How can a small helical protein cover exposed aromatic and aliphatic side chains while also suiting the charged groups around them? That is the problem at this helical site on a Staphylococcus transcriptional regulator, where hydrophobic residues lie among glutamates, arginines and a lysine.

The target, possibly one domain of the full protein: MQMLELSRLDRKKLEEYISNFELYKRELRFTEYLIMENHEPDNVEGGQSNMVGRPVEAEVIKKNEDKKYRHLNDVVSGVQRLYDNSDLDTQELIRLRYWECPIGACEWKDIANHFCVSEAVIYRRRAAMLNELAKYIGYV

The starting minibinder, 65 residues long: MTLEERLEQAERNHARAREYTMDELERVEARGGIEGPEFRNALREYRRAARIVAALQRIRAIRAQ

Predicted structure:
């Protein structure tokens, strides 16, 4: 069964994932660094021995970073997979609309003119693209 | 300040420290992975900010029981 109908909020969220792809890759890299903990000092503020209390906060932080890592990985891999599996025209649409967004040239009407198609064709292409992204991320 | 106001401020401070530390990590990677005191300081401040948020969130959760 395919998801044929995304809510307006769902489409907006999925478009945010595409638009922020590079930012999410930065976040994923940083979260990976934190999970490895190769550079975390053993001491805490204060400079004294730390016998009590620190494990609870540290555990919460580590669980949050693990959860964030899983989410970021799903989003980043999903957007990457969407782009890599798209034809050249859809790849160019993604670059123009979401990554480059040149001034005066990235509105949907501008993109339709660029491809010499109607806006209706462009909106259908967007809908199909977002449905594929939703599947790749496990959004639904 | 109320607990919610303290939490909002701590979350803003945490977000700023995280962004700054991500910028510093990128500089470390551009230099071949050599960590300097600037990055170590940024990471320490980020971890401190994260602990403050976690502590305030725990207090809020206890009060909501």
């Amino acid at each position: 069964m395919q998801m044929l109908e995304l809510s307006r909020l769902d489409r907006k969220k999925l478009e945010e994932y595409i638009s922020n792809f590079e930012l999410y890759k930065r976040e994923l890299r940083f979260t990976e660094y934190l999970i490895m903990e190769n550079h975390e000092p053993d001491n805490v503020e204060g400079g004294q021995s730390n016998m009590v209390g620190r494990p609870v906060e540290a555990e919460v932080i580590k669980k949050n970073e693990d959860k964030k890592y899983r989410h970021l990985n799903d989003v980043v891999s999903g957007v990457q997979r969407l782009y890599d599996n798209s034809d050249l025209d859809t790849q160019e649409l993604i670059r123009l609309r979401y990554w480059e967004c040149p001034i005066g040239a990235c509105e949907w009407k501008d993109i339709a003119n660029h491809f010499c198609v109607s806006e209706a064709v462009i909106y259908r292409r967007r809908a199909a693209m977002l449905n594929e992204l939703a599947k790749y991320i496990g959004y639904v | 300040m109320t607990l919610e106001e303290r939490l909002e401020q701590a979350e803003r401070n945490h977000a700023r420290a995280r962004e700054y530390t991500m910028d510093e990590l990128e500089r470390v990677e551009a230099r071949g992975g050599i960590e300097g005191p600037e990055f170590r300081n940024a990471l320490r401040e980020y971890r401190r900010a994260a602990r403050i948020v976690a502590a305030l969130q725990r207090i809020r959760a206890i009060r909501a029981q």

All structures and binding effects here come from computation, not experiment. Each mutant is made from the baseline, the best design so far, and substitutions always refer to the binder.

What does Ala54Arg do in helix 2?

Result: Predicted affinity is about the same. Alanine only grazes target Glu57 and Ile61, and arginine finds no lasting partner despite its reach. The baseline stays.

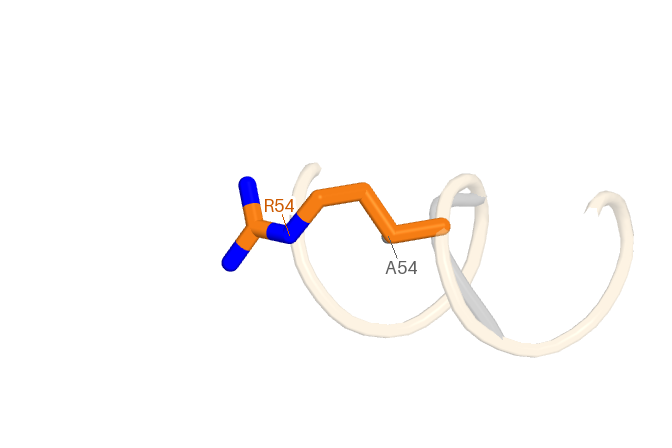
Ala54Arg, with the old binder overlaid on the new pose, the old side chain gray and the new orange; target residues, blue in other close-ups, are too distant to appear. Throughout, dashed lines are the polar contacts of just the one model drawn; the discussion ignores those that don't recur across predictions.

What about Glu26Arg + Glu29Phe in helix 1, with Arg48Glu in helix 2?

Result: This mutant ranks lower, and the model cannot place it reliably. The original glutamates form salt bridges with target Arg26 and Arg29, while position 48 has no steady contact. Removing both acids and bringing a positive charge toward the arginines may explain the drop, though no substitution is isolated.

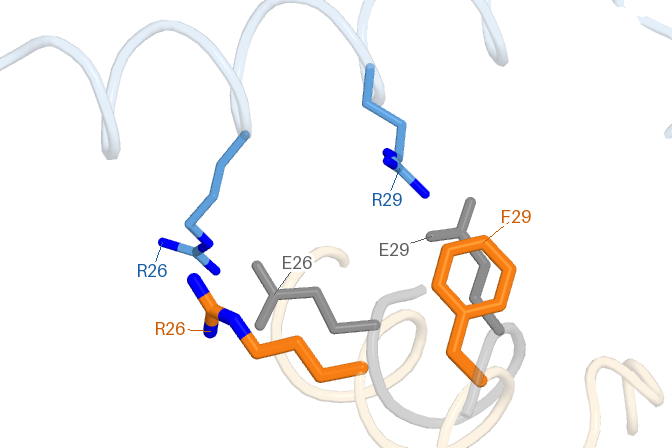
Glu29Phe and Glu26Arg, overlaid on the earlier pose, with target Arg26 and Arg29.

How does the helix 2 charge reversal Arg47Glu fare?

Result: It is expected to hurt. Arginine brushes target Leu34, His39 and Glu40, and the mutant's pose is uncertain. Nearby target glutamates may repel the new acid.

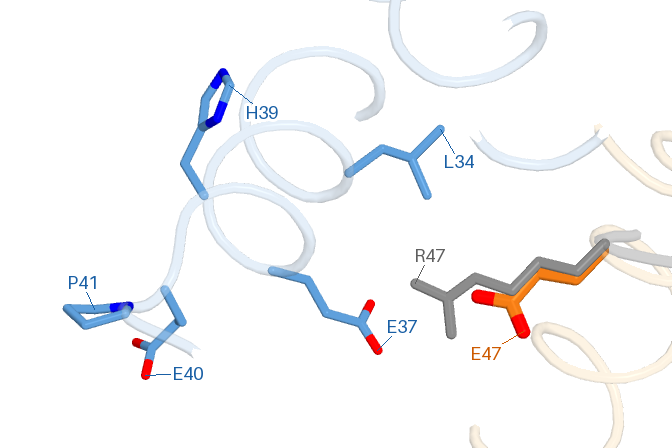
Arg47Glu with target Leu34, Glu37, His39 and Glu40.

Does Glu29Thr matter in helix 1?

Result: The ranking hardly moves. Threonine gives up the packing and salt bridge with target Arg29, suggesting that this pair alone is dispensable. The baseline keeps its glutamate.

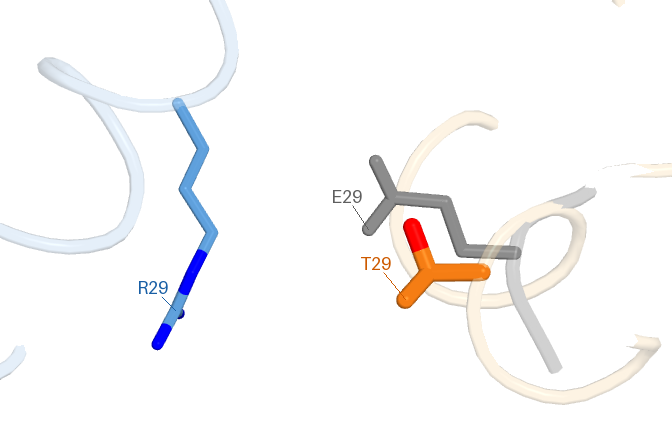
Glu29Thr with target Arg29.

What follows from Arg18Val + Asp23Glu + Glu26Leu, all in helix 1?

Result: By the model, this mutant is far less likely to bind, and no dependable pose emerges. Binder Arg18 normally pairs with target Glu27 and Glu65, hydrogen-bonds to Thr31 and lies against Phe30 and Lys68. Valine cannot supply those polar bonds. However, both replaced acids pair with target Arg26, so the blame may be shared.

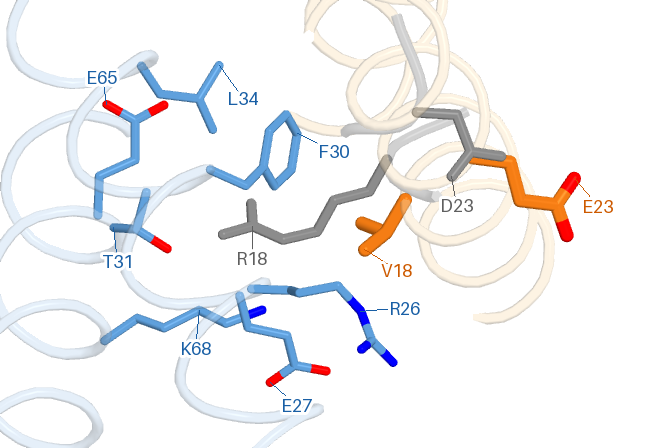
Arg18Val and Asp23Glu with target Arg26, Glu27, Phe30, Thr31 and Glu65.

And Met22Tyr + Glu26Val + Arg48Lys + Arg51Tyr, across both helices?

Result: Predicted affinity is much lower, with the binding geometry unresolved. In the baseline, Met22 rests on target Glu27 and Phe30, Glu26 pairs with target Arg26, and Arg51 meets target Ile61. Rigid rings may fit poorly where flexible chains sat, but the individual effects cannot be separated.

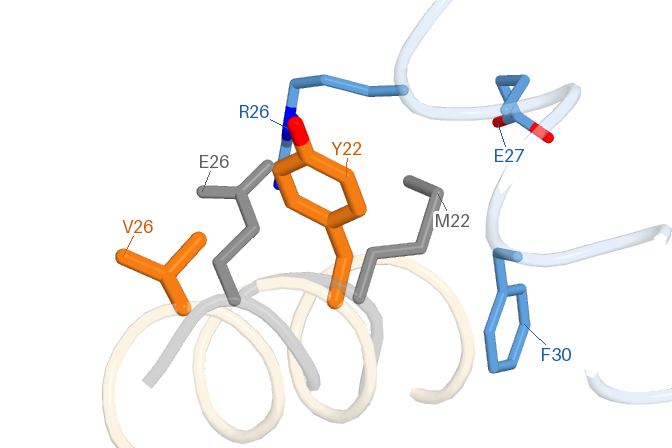
Met22Tyr and Glu26Val, overlaid on the earlier pose, with target Arg26, Glu27 and Phe30.

What happens with Tyr46Ser in helix 2?

Result: It ranks lower, and its placement is doubtful. Tyrosine lies against target Phe30 and Leu34 and hydrogen-bonds to Glu65. Serine keeps a hydroxyl but probably lacks the reach for either role.

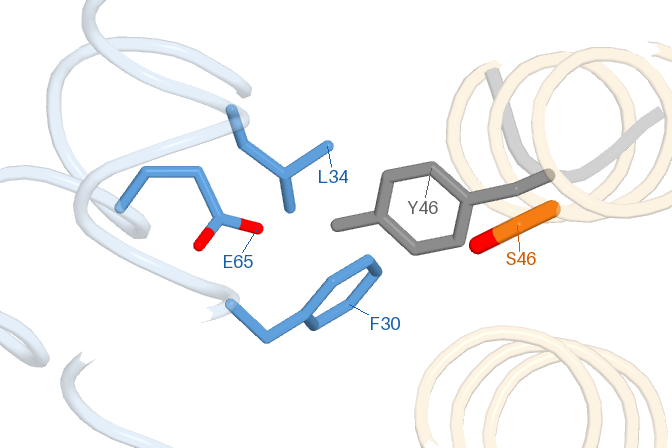
Tyr46Ser with target Phe30, Leu34 and Glu65.

How does the loop respond to Glu35Leu?

Result: The model finds binding less likely and settles on no clear pose. Leucine cannot reproduce glutamate's hydrogen bond to target Tyr33, although that loss may not be the whole explanation.

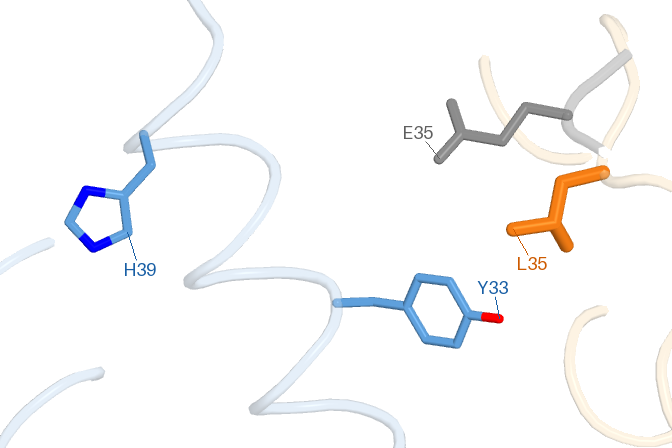
Glu35Leu with target Tyr33 and His39.

What does Ala50Leu change in helix 2?

Result: Predicted affinity is essentially unchanged. Leucine turns a glancing contact with target Ile61 into packing, and binder Arg51 gains a salt bridge to target Glu57. The added contacts bring no evident advantage, so alanine stays.

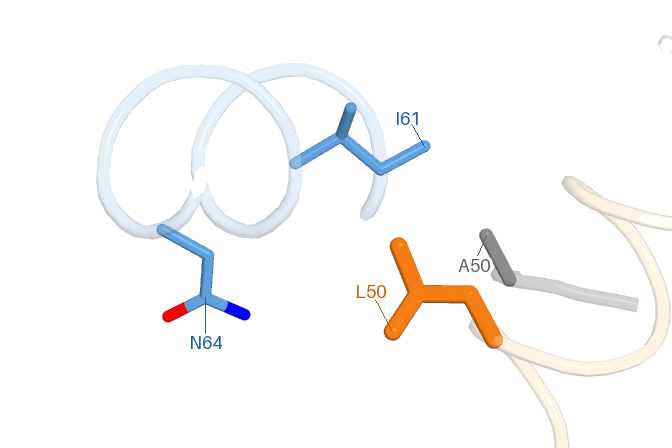
Ala50Leu with target Ile61 and Asn64.

What about Leu25Tyr in helix 1?

Result: It is expected to help, and becomes the baseline. Both side chains lie against target Phe30 and Tyr33, but a ring may suit these aromatic neighbours better. Elsewhere, binder Glu35 gains packing with target Tyr33, while binder Glu19 loses its salt bridge to target Arg26.

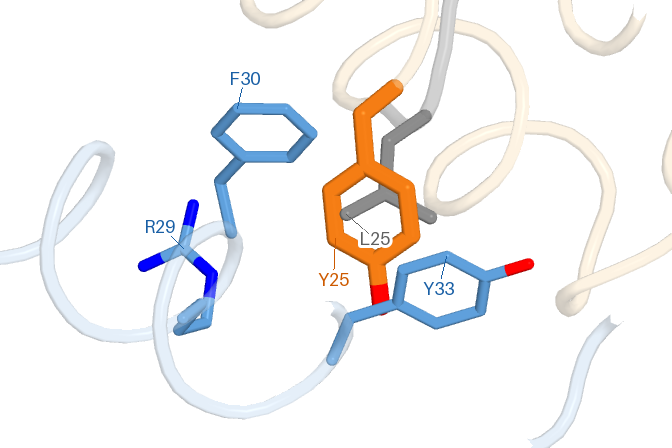
Leu25Tyr with target Arg29, Phe30 and Tyr33.

How does Arg51Met fare in helix 2?

Result: It ranks about level, and is not kept. The pose shifts, and position 51 trades target Ile61 for Glu57 and Val60. New packing along helix 2 may offset losses such as binder Asp23's salt bridge to target Arg26.

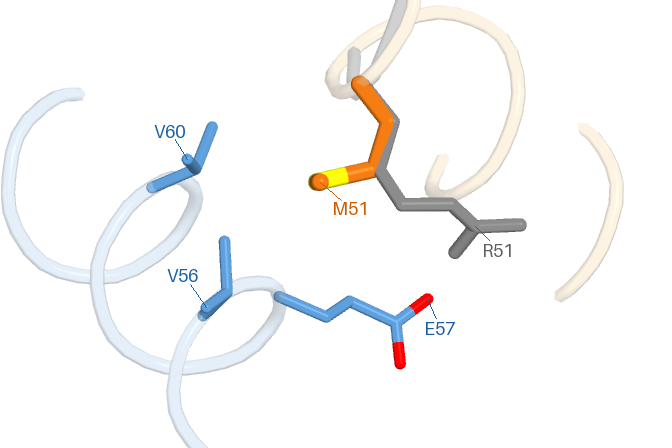
Arg51Met, with the old binder overlaid on the new pose, beside target Val56, Glu57 and Val60.

What comes of His14Tyr + Glu26Tyr + Glu35Lys, in helix 1 and the loop?

Result: Predicted affinity is higher, and all three are carried forward. Tyr14 hydrogen-bonds to target Glu65, where histidine had no steady partner. Tyr26 replaces a salt bridge with a hydrogen bond to target Arg26's backbone and lies along that arginine and Arg29, as aromatic rings often do. Lys35 stays against target Tyr33 without the hydrogen bond, so that bond seems inessential here. No single substitution can claim the gain.

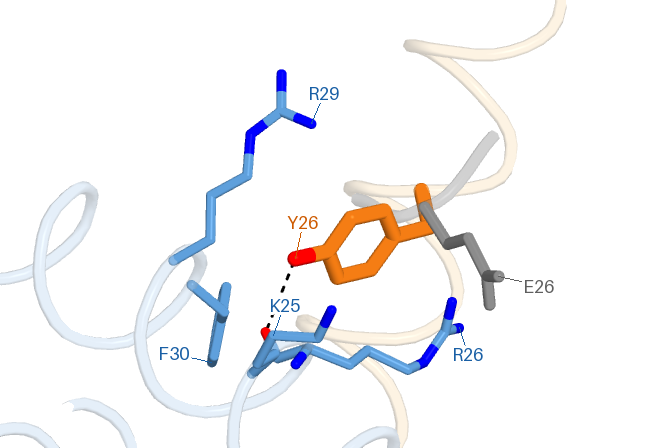
Glu26Tyr with target Lys25, Arg26, Arg29 and Phe30.

What is the effect of Tyr14Thr + Tyr46Ala + Arg47Leu, across both helices?

Result: Together they are expected to hurt badly. Both tyrosines' hydrogen bonds to target Glu65 disappear, along with position 46's packing on target Leu34 and position 47's bond to target Asn38. The shorter replacements probably cannot span the gap.

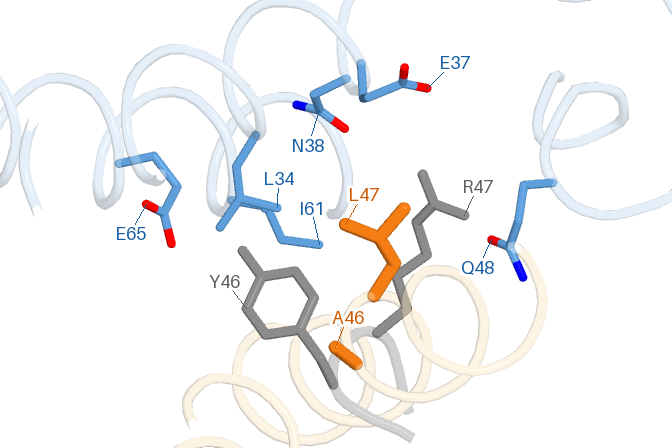
Arg47Leu and Tyr46Ala with target Leu34, Asn38, Ile61 and Glu65.

And Tyr26Val + Lys35Tyr + Ala55Gly, spanning both helices and the loop?

Result: Modelled binding is about as likely as before, so the baseline stands. Valine still meets target Arg26 without the backbone bond, Tyr35 only skims target Tyr33, and Gly55 has no steady contact. New packing by binder Tyr14 on target Val60 and Asn64 may compensate.

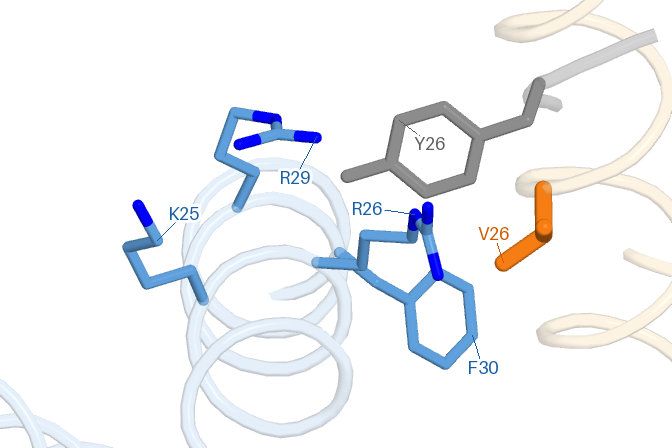
Tyr26Val with target Lys25, Arg26, Arg29 and Phe30.

What do Asp23Glu + Ile52Val + Gln57Arg + Ala64Ser do, mostly in helix 2?

Result: The mutant ranks higher and becomes the baseline. The substituted residues' contacts do not explain why: position 23 loses its salt bridge to target Arg26, Arg57 only grazes target Val60 and Asn64, and the others have no steady partner. The benefit may be indirect, since binder Tyr14, Arg18 and Tyr46 gain packing on target Asn64, Glu65 and Ile61, respectively.

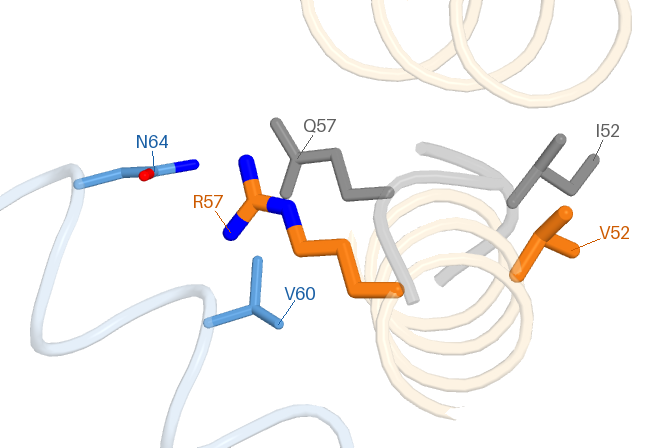
Gln57Arg and Ile52Val with target Val60 and Asn64.

How does helix 2 respond to Tyr46Lys + Ala50Phe + Arg51Lys?

Result: Predicted affinity falls sharply. Lys46 still reaches target Leu34 but loses Ile61 and the hydrogen bond to Glu65. Phe50 spreads over target Val60, Ile61 and Asn64, and Lys51 preserves a salt bridge to target Glu57. The missing tyrosine, the added bulk or both may be responsible.

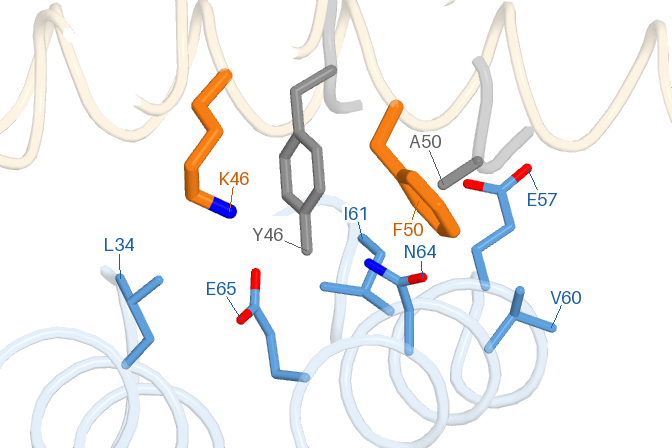
Ala50Phe and Tyr46Lys with target Leu34, Val60, Ile61, Asn64 and Glu65.

What about Tyr25Leu + Tyr26Ala in helix 1, with Leu56Gln in helix 2?

Result: This mutant ranks far lower. Leu25 still meets target Phe30 and Tyr33 but reverses an earlier favorable substitution, and Ala26 loses the bond to target Arg26's backbone. Reduced aromatic coverage is a plausible cause. Position 56 has no steady target contact, though it could affect the binder's fold.

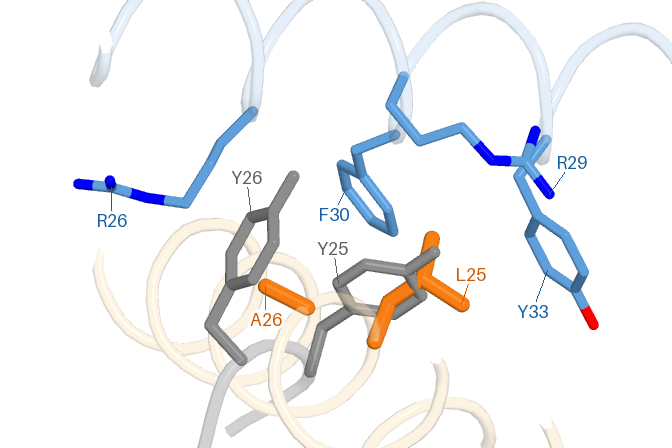
Tyr25Leu and Tyr26Ala with target Arg26, Arg29, Phe30 and Tyr33.

What happens in helix 2 with Tyr46His + Ala50Val + Ala54Leu?

Result: Binding is much less likely, by the model. Histidine retains target Leu34 but loses Ile61 and the Glu65 bond, suggesting that a smaller ring is a poor stand-in. Val50 meets target Ile61 and Leu54 meets target Glu57 and Val60, though their bulk could also contribute to the drop.

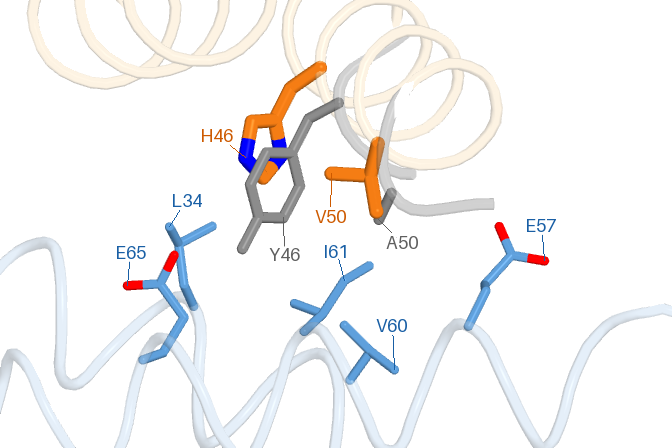
Tyr46His and Ala50Val with target Leu34, Glu57, Val60, Ile61 and Glu65.

How does Arg47Phe fare in helix 2?

Result: It is expected to hurt. The side chain's packing moves from target Glu57 to Ile61. A flexible, positive residue may suit these acidic surroundings better than a hydrophobic ring.

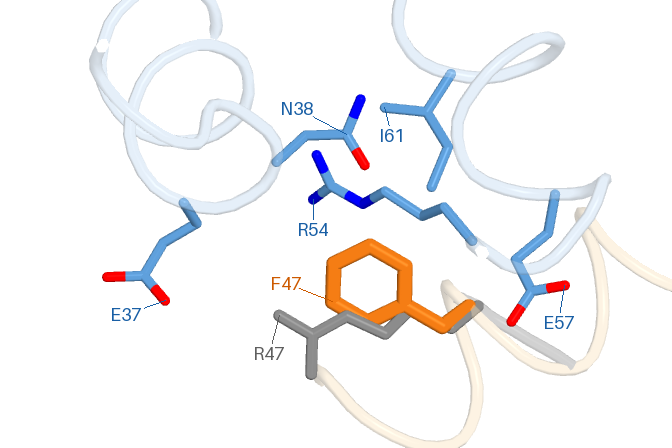
Arg47Phe with target Glu37, Asn38, Arg54, Glu57 and Ile61.

The best design overall carries His14Tyr + Asp23Glu + Leu25Tyr + Glu26Tyr + Glu35Lys + Ile52Val + Gln57Arg + Ala64Ser. It ranks far above the start, and its interface is predicted with confidence.

Its sequence: MTLEERLEQAERNYARAREYTMEEYYRVEARGGIKGPEFRNALREYRRAARVVAALRRIRAIRSQ

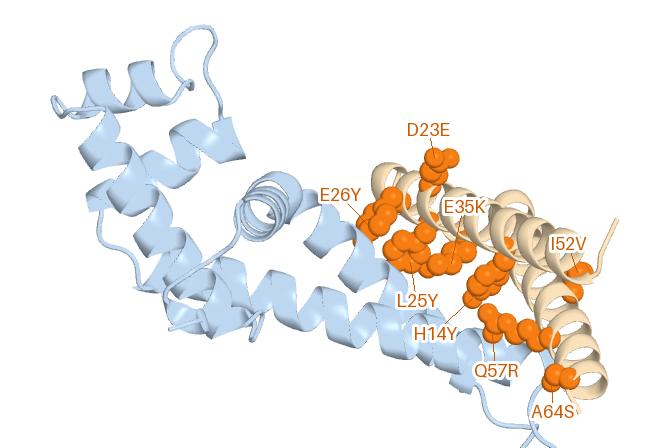
The final complex, with the target pale blue, the binder pale orange and side chains that differ from the start as orange spheres.

What, then, does this target want from a binder?

On helix 1, the predictions favor covering target Phe30 with Thr21, Met22 and Tyr25, the last being the only individually demonstrated gain. Binder Tyr25, Lys35 and Phe39 also surround target Tyr33. A long, positive Arg18 links target Glu27 and Glu65. Tyrosine suits position 26, although valine is tolerated in one combination.

On helix 2, they favor Tyr46, which combines packing on target Leu34 and Ile61 with a hydrogen bond to Glu65, and arginine at position 47. Every mutant replacing either ranks lower. Binder Ala50 and Arg51 extend the interface around target Glu57 and tolerate leucine and methionine, respectively.

The predictions argue against an acidic or hydrophobic residue at binder position 47, leucine at 35, and combinations that strip away Arg18 or both Tyr25 and Tyr26. Extra bulk at positions 50 and 54 brings no predicted gain, even when it adds contacts.